# Designing a minibinder for an Oceanospirillales recombinase domain-containing protein

Target sequence: MKSGIKVSIRKKGESSSEISPEMKQRIDEAVHFVHGLRKKGDNVKQMMEKLNEHDHKHPDGNDWTYDSLHDFIAEHHL

Starting binder sequence: SIRELINTLNNIIETLYSIRYPIRKLREKLGGIDPEAARKLERIIRILSSIIRTLQRIVDILEEIAA

Modelled complex:
């Protein structure tokens, strides 16, 4: 028994329905800073150092690592 | 030039991360659904990570030469 197909199609904001407002704000802020550093031509190592130096944390609350910043860039198409 | 080689390698590294990320997400989705597929994806992730690490080592050496 199962497979009750309930179609809950939302054209906008679907991703935001699973994310708390606080987390969305952290993600948006991180995207803003990473995008800005990317436009200045910094490589990922330089970006990571600047973000951590200025205490701009990853949305999960930890300092950025080379790996997490690369994954963030890939996830958000930056 | 050494600078151009370094830039090219860094672009390749970035591309490899952009490939590894969706594979990792797929592995996460399959973890409890199809463990055999998840295991194979895990092997691919490990190979990609090894390639990335090797390229980073090469970049480090090149940066020392260019310093």
């Amino acid at each position: 028994m199962k497979s009750g197909i309930k179609v809950s199609i939302r054209k906008k904001g679907e991703s935001s329905s699973e994310i708390s407002p606080e987390m969305k704000q952290r993600i948006d802020e991180a995207v803003h800073f990473v995008h800005g550093l990317r436009k200045k031509g910094d490589n990922v190592k330089q970006m990571m150092e600047k973000l951590n130096e200025h205490d701009h944390k990853h949305p999960d609350g930890n300092d950025w690592t080379y790996d997490s910043l690369h994954d963030f860039i890939a996830e958000h198409h930056l | 030039s050494i600078r151009e080689l370094i830039n090219t390698l860094n672009n390749i590294i970035e591309t490899l991360y952009s490939i590894r990320y969706p594979i990792r997400k797929l592995r996460e989705k399959l973890g409890g659904i199809d463990p055999e597929a998840a295991r194979k994806l895990e092997r691919i992730i490990r190979i990609l990570s090894s390639i990335i690490r090797t390229l980073q080592r090469i970049v480090d050496i090149l940066e020392e030469i260019a310093a």

The target is a recombinase domain-containing protein from Oceanospirillales, or possibly one domain of it, and the binder is a helical miniprotein of 67 residues. The site is largely helical. Here the target presents acidic Asp67, Asp71 and Glu75, the rings of Tyr66 and His70, the small Ala74 and the basic Arg38.

The starting binder meets this surface with Glu14, Tyr17, Arg20, Tyr21 and Arg24 on helix 1, and Gln56 on helix 2. Each round makes one or more replacements in the best design so far, called the baseline, and compares the result with it. All structures and binding outcomes here are computer predictions, with no laboratory measurement behind them.

## Round 1: R24W

Binder Arg24 forms a salt bridge with target Asp71, and this round replaces it with a bulky, neutral tryptophan.

Predicted affinity decreases, and the starting design remains the baseline. The variant cannot be placed reliably on the target, so its contacts are unknown. A likely cause is that an indole ring cannot supply the positive charge that complements Asp71.

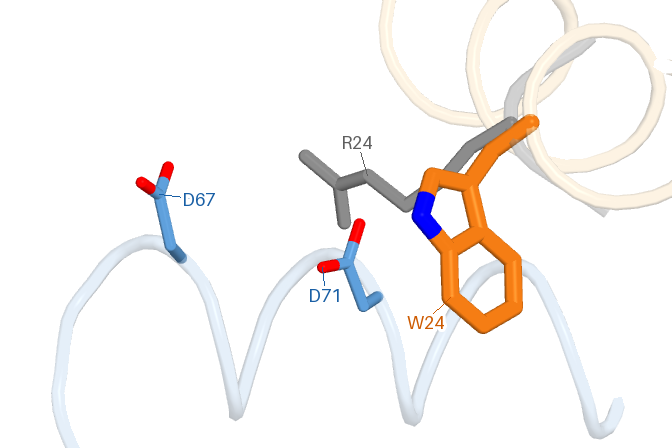
R24W near target Asp67 and Asp71, with the old side chain in gray, the new one in orange and target residues in blue. Only one of the repeated predictions is pictured each time, with dashes for its possible hydrogen bonds; a bond that most other predictions lack is treated as absent in the text.

## Round 2: R20L

One helical turn earlier, binder Arg20 makes salt bridges to target Asp67 and Asp71. Its replacement, leucine, is shorter and nonpolar.

The result is a decrease in predicted affinity, so Arg20 stays. No dependable binding pose emerges. Leucine suits a helix well, but it probably leaves these neighboring carboxylates short of a charged partner.

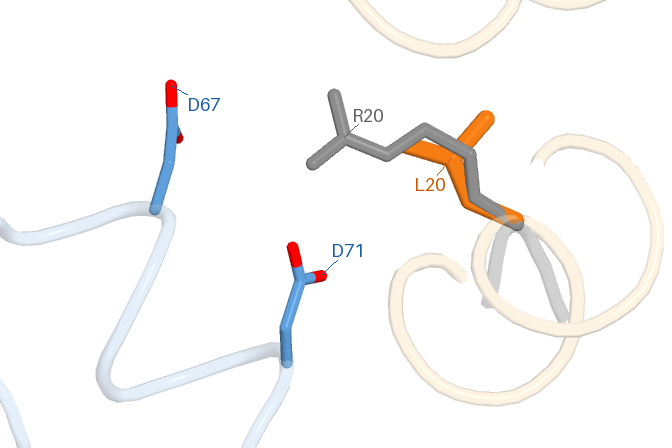
R20L beside target Asp67 and Asp71.

## Round 3: E14D+D60E

Binder Glu14, which pairs with target Arg38 and rests against His70, is shortened by one carbon. Asp60 on binder helix 2, with no lasting target contact, is lengthened by one.

Predicted affinity is essentially unchanged, and neither replacement is kept. Asp14 gives up the Arg38 salt bridge but lies against target Val44 and His70, and hydrogen-bonds to Tyr66, His70 and the Val44 backbone. Glu60 stays unengaged. Elsewhere, binder Ile13 meets target Tyr66, while binder Arg20 loses its bridge to Asp71. The gains and losses may roughly cancel.

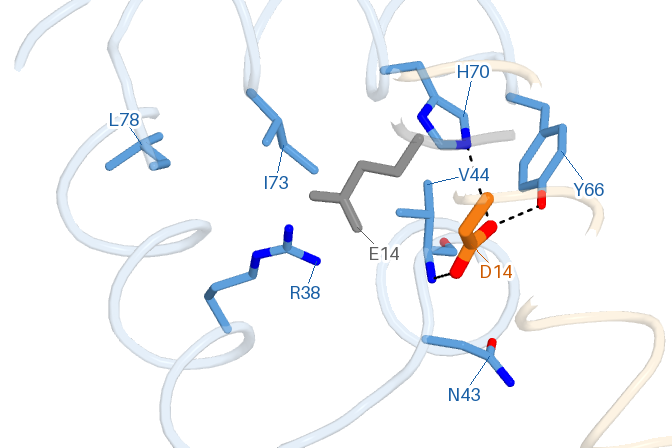
E14D among target Arg38, Val44, Tyr66, His70 and nearby residues.

## Round 4: N10H+R24K

On binder helix 1, Asn10 has no persistent target contact and becomes histidine. Arg24, the partner of target Asp71, becomes lysine.

Predicted affinity increases, and both replacements enter the baseline. Lys24 preserves the salt bridge, while His10 finds no regular partner. Set beside round 1, this suggests that positive charge is what position 24 needs. The contacts do not explain the gain, however, and neither replacement can be credited alone.

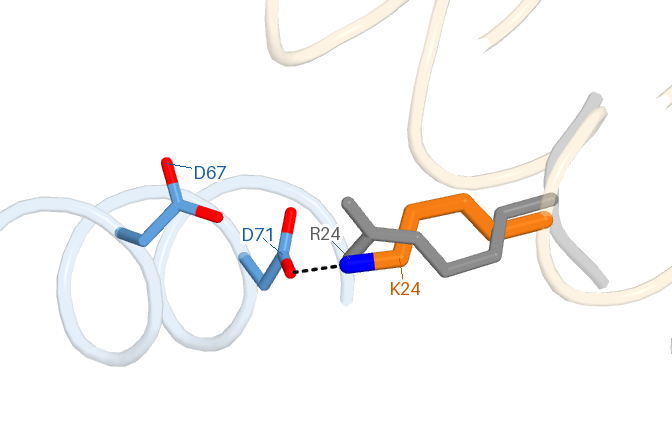
R24K beside target Asp67 and Asp71.

## Round 5: E4R+Y21F

Glu4, on binder helix 1 and without a stable target contact, has its charge reversed. Binder Tyr21 lies across target Asp71, Ala74 and Glu75 and hydrogen-bonds to Glu75; phenylalanine removes its hydroxyl.

This pair increases predicted affinity and is carried forward. Phe21 covers the same residues without the hydrogen bond, so the ring appears to be the useful part. Arg4 does not engage the target, though it might help through long-range attraction to the acidic site. The separate contributions are unresolved.

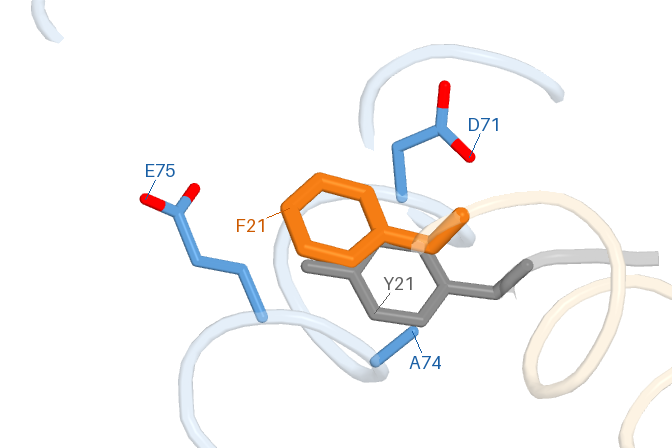
Y21F with target Asp71, Ala74 and Glu75.

## Round 6: E14N

Binder Glu14, salt-bridged to target Arg38, gives way to the shorter, neutral asparagine.

Predicted affinity decreases, and the baseline keeps Glu14. Asn14 only grazes target Arg38 and His70. The similarly sized aspartate is tolerated in round 3, alongside D60E, so losing the carboxylate probably matters more than losing length.

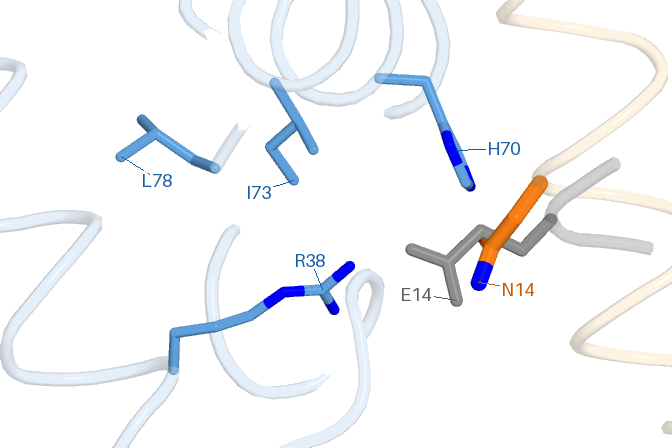
E14N with target Arg38, His70, Ile73 and Leu78.

## Round 7: Y17S+Q56W

Binder Tyr17 hydrogen-bonds to target Asp67 and sits against Asp67 and His70, while binder Gln56 leans on target Tyr66. The first shrinks to serine and the second grows to tryptophan.

Predicted affinity decreases sharply, and the pair is discarded. The binder's position becomes uncertain. Serine cannot cover the surface that a tyrosine ring does, and tryptophan may crowd Tyr66, so either could be responsible.

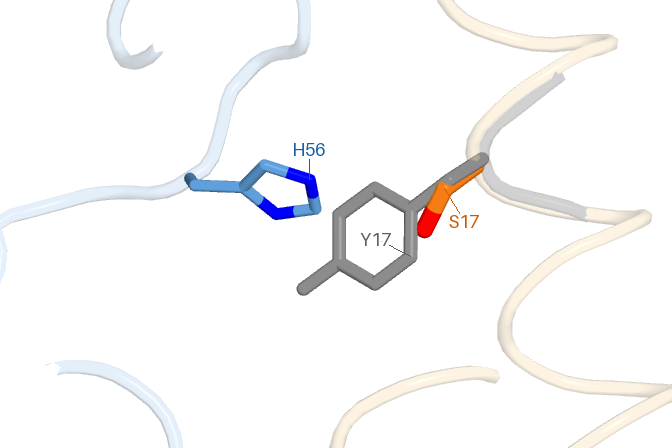
Y17S near target His56, with the old binder laid onto the new pose.

## Round 8: R20I+K29R

Isoleucine replaces binder Arg20, which bridges target Asp67 and Asp71. Farther along binder helix 1, Lys29 has no sustained contact and becomes arginine.

A large decrease in predicted affinity follows, leaving the baseline as it is. The complex has no well-defined arrangement. R20I is the likelier cause, since it removes the same charge as R20L, although a contribution from the conservative K29R cannot be excluded.

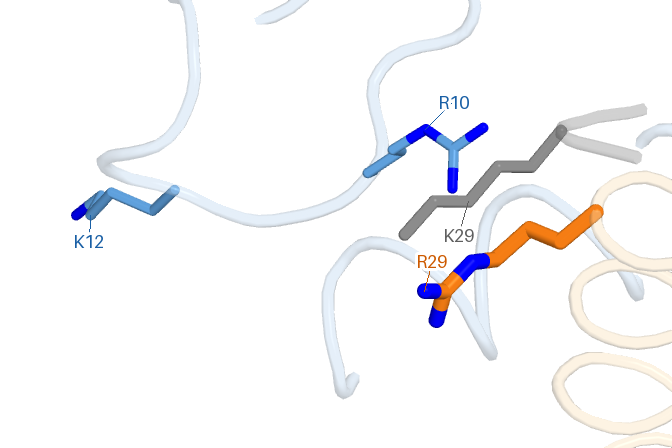
K29R with target Arg10 and Lys12.

## Round 9: I13Y+Y17G

Ile13, on binder helix 1, only brushes target Tyr66 and His70 and becomes tyrosine. Binder Tyr17, which engages Asp67 and His70, becomes glycine.

The pair decreases predicted affinity greatly and is dropped. No trustworthy pose is found. Glycine removes the ring and hydroxyl and also tends to destabilize helices. If that is the cause, a tyrosine one turn away does not compensate.

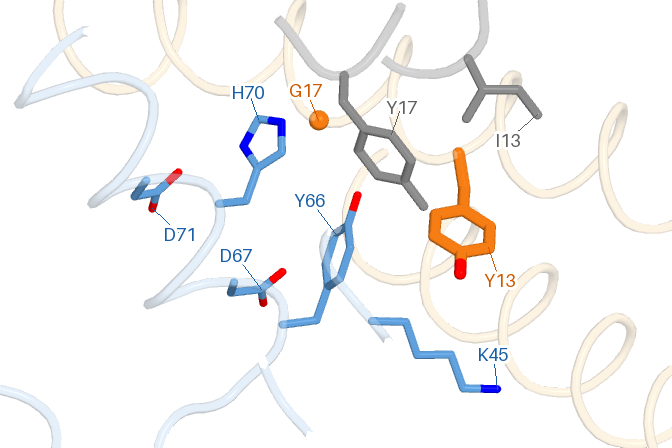
I13Y+Y17G with target Lys45, Tyr66, Asp67, His70 and Asp71.

## Round 10: E14V+Y17R

Valine replaces binder Glu14, the partner of target Arg38. Arginine replaces binder Tyr17, which lies over target Asp67 and His70.

Predicted affinity decreases steeply, so the baseline stands. The new contacts cannot be assigned with confidence. Arginine could in principle pair with Asp67, but any such benefit seems outweighed by losing the ring at 17, the acid at 14, or both.

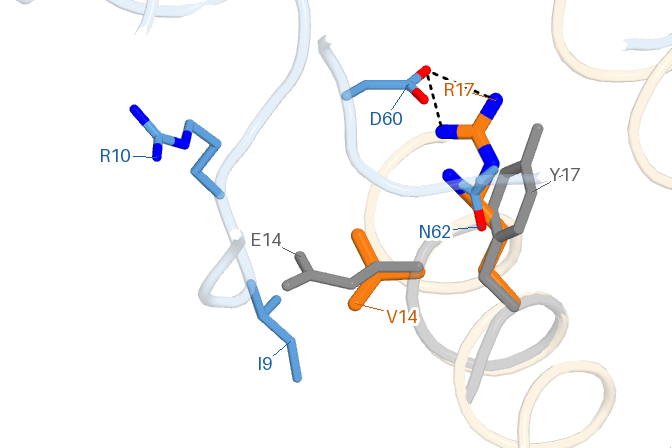
E14V+Y17R near target Ile9, Arg10, Asp60 and Asn62, with the old binder superimposed on the new pose.

## Round 11: F21N+Q56Y

Binder Phe21, which covers target Asp71, Ala74 and Glu75, becomes asparagine. Binder Gln56, against target Tyr66, becomes tyrosine.

Together they bring a large decrease in predicted affinity, and the variant is set aside. Its docking is uncertain. A small polar amide is plausibly a poor substitute for a ring over Ala74, but this round alone cannot separate the two replacements.

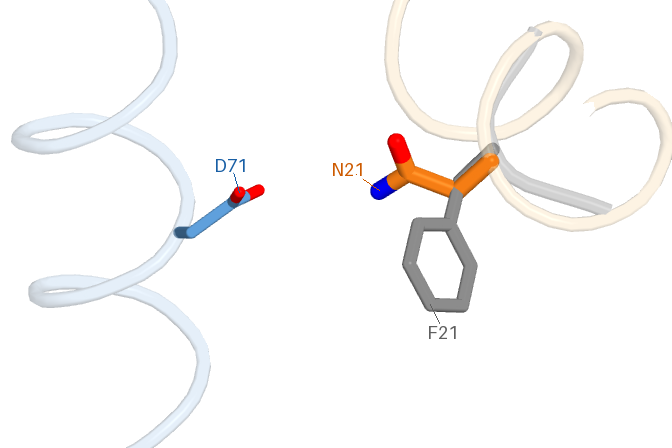
F21N near target Asp71, with the old binder overlaid on the new pose.

## Round 12: Q56Y

Binder Gln56, resting on target Tyr66, again becomes tyrosine, this time with Phe21 left in place.

Predicted affinity increases greatly, and Tyr56 joins the baseline. It keeps the Tyr66 contact and adds a hydrogen bond to target His70. The binder also shifts, so that its His10 lies against target Lys45 and its Asp60 forms a salt bridge with that lysine.

Tyrosine probably suits this spot by offering a ring to an aromatic neighbor and a hydroxyl to a polar one, and the shift may add to the benefit. The result also points to F21N as the source of the loss in round 11. A helpful replacement can be masked by its companion.

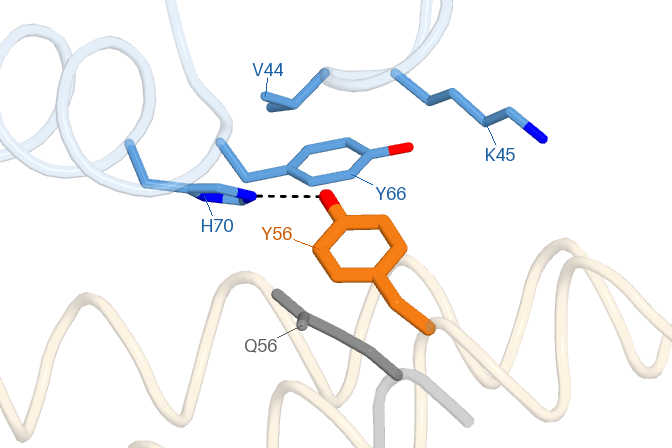
Q56Y with target Val44, Lys45, Tyr66 and His70.

## Round 13: I13V+Y17Q

Binder Ile13, now in marginal contact with target His70, is trimmed to valine. Binder Tyr17, still against Asp67 and His70, becomes glutamine.

Predicted affinity decreases sharply, and neither change is retained. The variant lacks a reliable pose. Glutamine can form hydrogen bonds but has no aromatic face, which may be the shortcoming shared by the replacements tried at 17. I13V could also contribute.

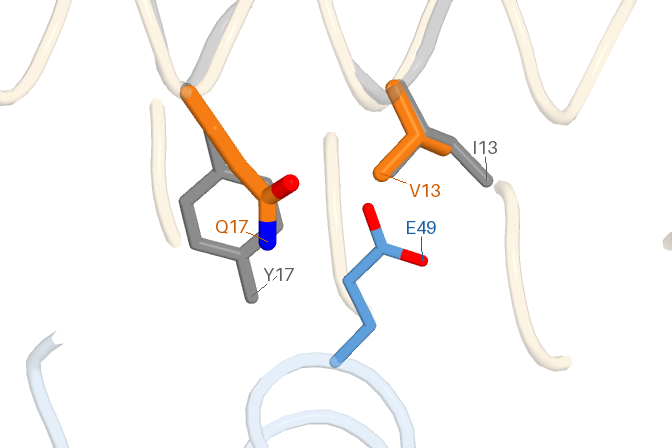
I13V+Y17Q near target Glu49, with the old binder laid onto the new pose.

## Round 14: E14Q+F21M

Binder Glu14, which pairs with target Arg38 and touches His70, becomes its neutral counterpart glutamine. Methionine replaces binder Phe21 over target Asp71, Ala74 and Glu75.

The decrease in predicted affinity is large, and the baseline is kept. How this variant sits is unclear. Glutamine preserves shape without charge, and methionine preserves hydrophobicity without a flat ring; either missing property could matter.

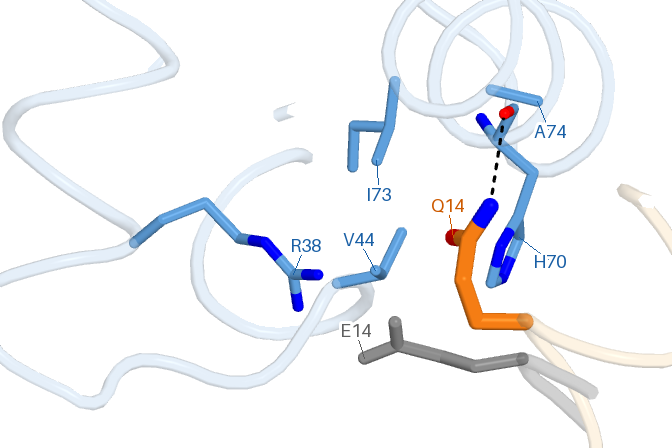
E14Q with target Arg38, Val44, His70, Ile73 and Ala74.

## Round 15: E14Y+Y56W

Two binder residues that contact target His70 grow larger. Glu14, also paired with target Arg38, becomes tyrosine, and Tyr56, also against target Tyr66, becomes tryptophan.

The variant is rejected, with predicted affinity greatly decreased and no convincing placement on the target. Extra bulk around His70 may be hard to accommodate, and the binder also loses a carboxylate and the hydroxyl at 56.

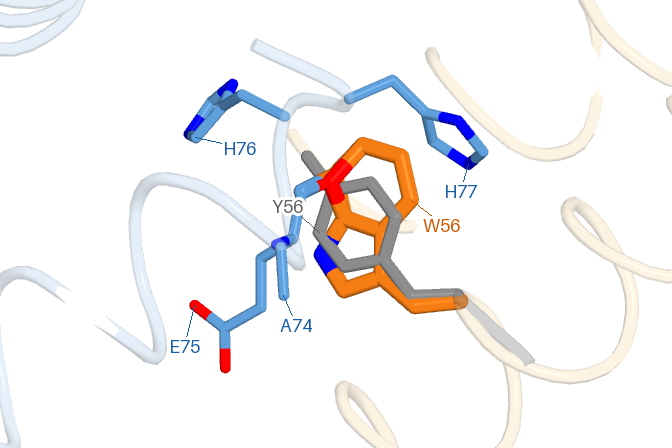
Y56W near target Ala74, Glu75, His76 and His77, with the old binder superimposed on the new pose.

## Round 16: E14Q+Y56F

The same binder positions now change with little difference in size. Glutamine removes the charge that Glu14 offers target Arg38, and phenylalanine removes the hydroxyl that Tyr56 offers target His70.

Predicted affinity again decreases steeply, so both baseline residues stay. The pose is too uncertain to read. Shape alone appears insufficient, but with E14Q present, the value of the Tyr56 hydroxyl cannot be isolated.

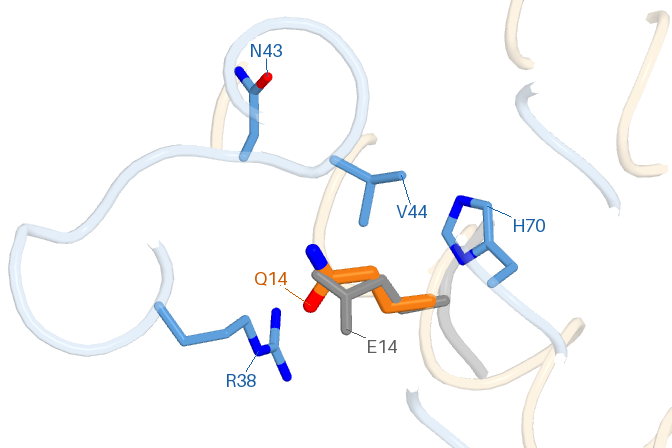
E14Q with target Arg38, Asn43, Val44 and His70.

## Round 17: I13V+F21I

Valine replaces binder Ile13, at the edge of target His70. Isoleucine replaces binder Phe21, which spans target Asp71, Ala74 and Glu75.

These replacements decrease predicted affinity by a wide margin and are not adopted. Val13 skims His70 much as before, but Ile21 makes only faint contact with Asp71 and Ala74 and no longer reaches Glu75. Binder Glu14 also loses its packing against His70. The contacts point mainly to position 21, where a short, branched side chain seems unable to stand in for a ring.

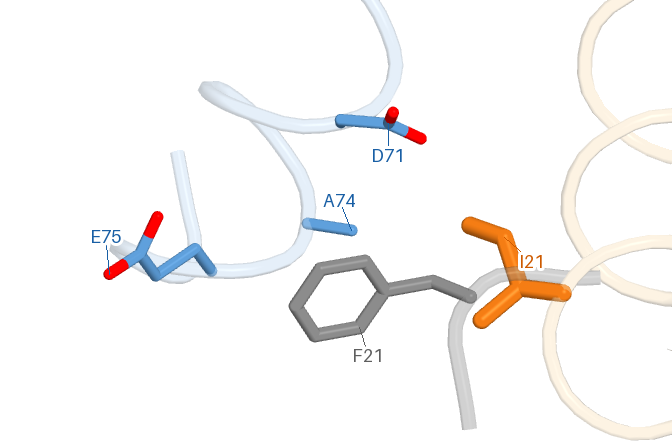
F21I with target Asp71, Ala74 and Glu75.

## Round 18: I13E+E14K

Binder Ile13, lightly touching target His70, becomes glutamate. Its neighbor Glu14, which engages target Arg38 and His70, becomes lysine.

Predicted affinity shows a large decrease, and the baseline holds. No clear binding mode emerges. Lys14 would be expected to repel Arg38, and an acid at 13, about 100 degrees around the helix, is probably badly aimed to take over.

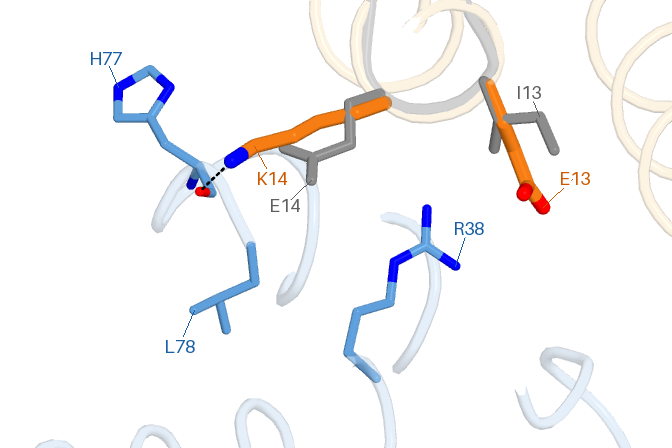
I13E+E14K near target Arg38, His77 and Leu78, with the old binder overlaid on the new pose.

## Round 19: I13R+E14Y

Arginine replaces binder Ile13, on the fringe of target His70, and tyrosine replaces binder Glu14, the partner of target Arg38.

Predicted affinity decreases greatly, and the pair is discarded. The modelled placement is unreliable. Loss of the acid at 14 is again a plausible cause, and a new positive charge nearby may compound it.

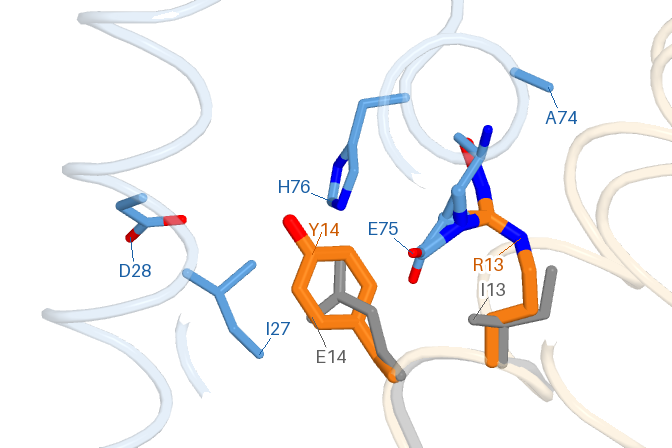
I13R+E14Y near target Ile27, Asp28, Ala74, Glu75 and His76, with the old binder laid onto the new pose.

## The final design

The best design is the one from round 12, carrying E4R+N10H+Y21F+R24K+Q56Y.

Final sequence: SIRRLINTLHNIIETLYSIRFPIKKLREKLGGIDPEAARKLERIIRILSSIIRTLYRIVDILEEIAA

Its predicted affinity is far higher than that of the starting binder, and its interface is modelled with confidence. Alongside the central contacts, binder His10 lies against target Asn43 and Lys45 and hydrogen-bonds to Asn43, a loop residue. Binder Asp60 and Glu63 form salt bridges with Lys45.

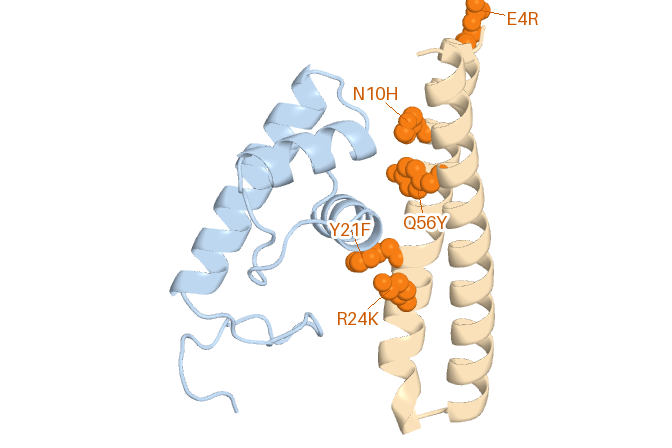
The whole final complex, with the target in pale blue, the binder in pale orange and side chains that differ from the start as orange spheres.

## What this target wants from a binder

The predictions favor complementary charges along binder helix 1: arginine at 20 for target Asp67 and Asp71, lysine or arginine at 24 for Asp71, and an acid at 14. Glutamate there reaches target Arg38, while aspartate appears tolerable through different contacts.

They also favor aromatic rings at three binder positions. Tyr17 lies over target Asp67 and His70, although its importance is inferred only from paired replacements. Phenylalanine or tyrosine at 21 covers target Asp71, Ala74 and Glu75. Tyrosine at 56, meeting target Tyr66 and His70, gives the only gain in predicted affinity traceable to a single replacement. At the periphery, the favored design surrounds target Lys45 with His10, Asp60 and Glu63.

The predictions argue against neutralizing or reversing the charge at 14, putting hydrophobic residues at 20 or 24, and removing the rings at 17 or 21. Tryptophan or phenylalanine at 56 and replacements at 13 appear only in unfavorable pairs, so they have no support here, but their individual effects remain unknown.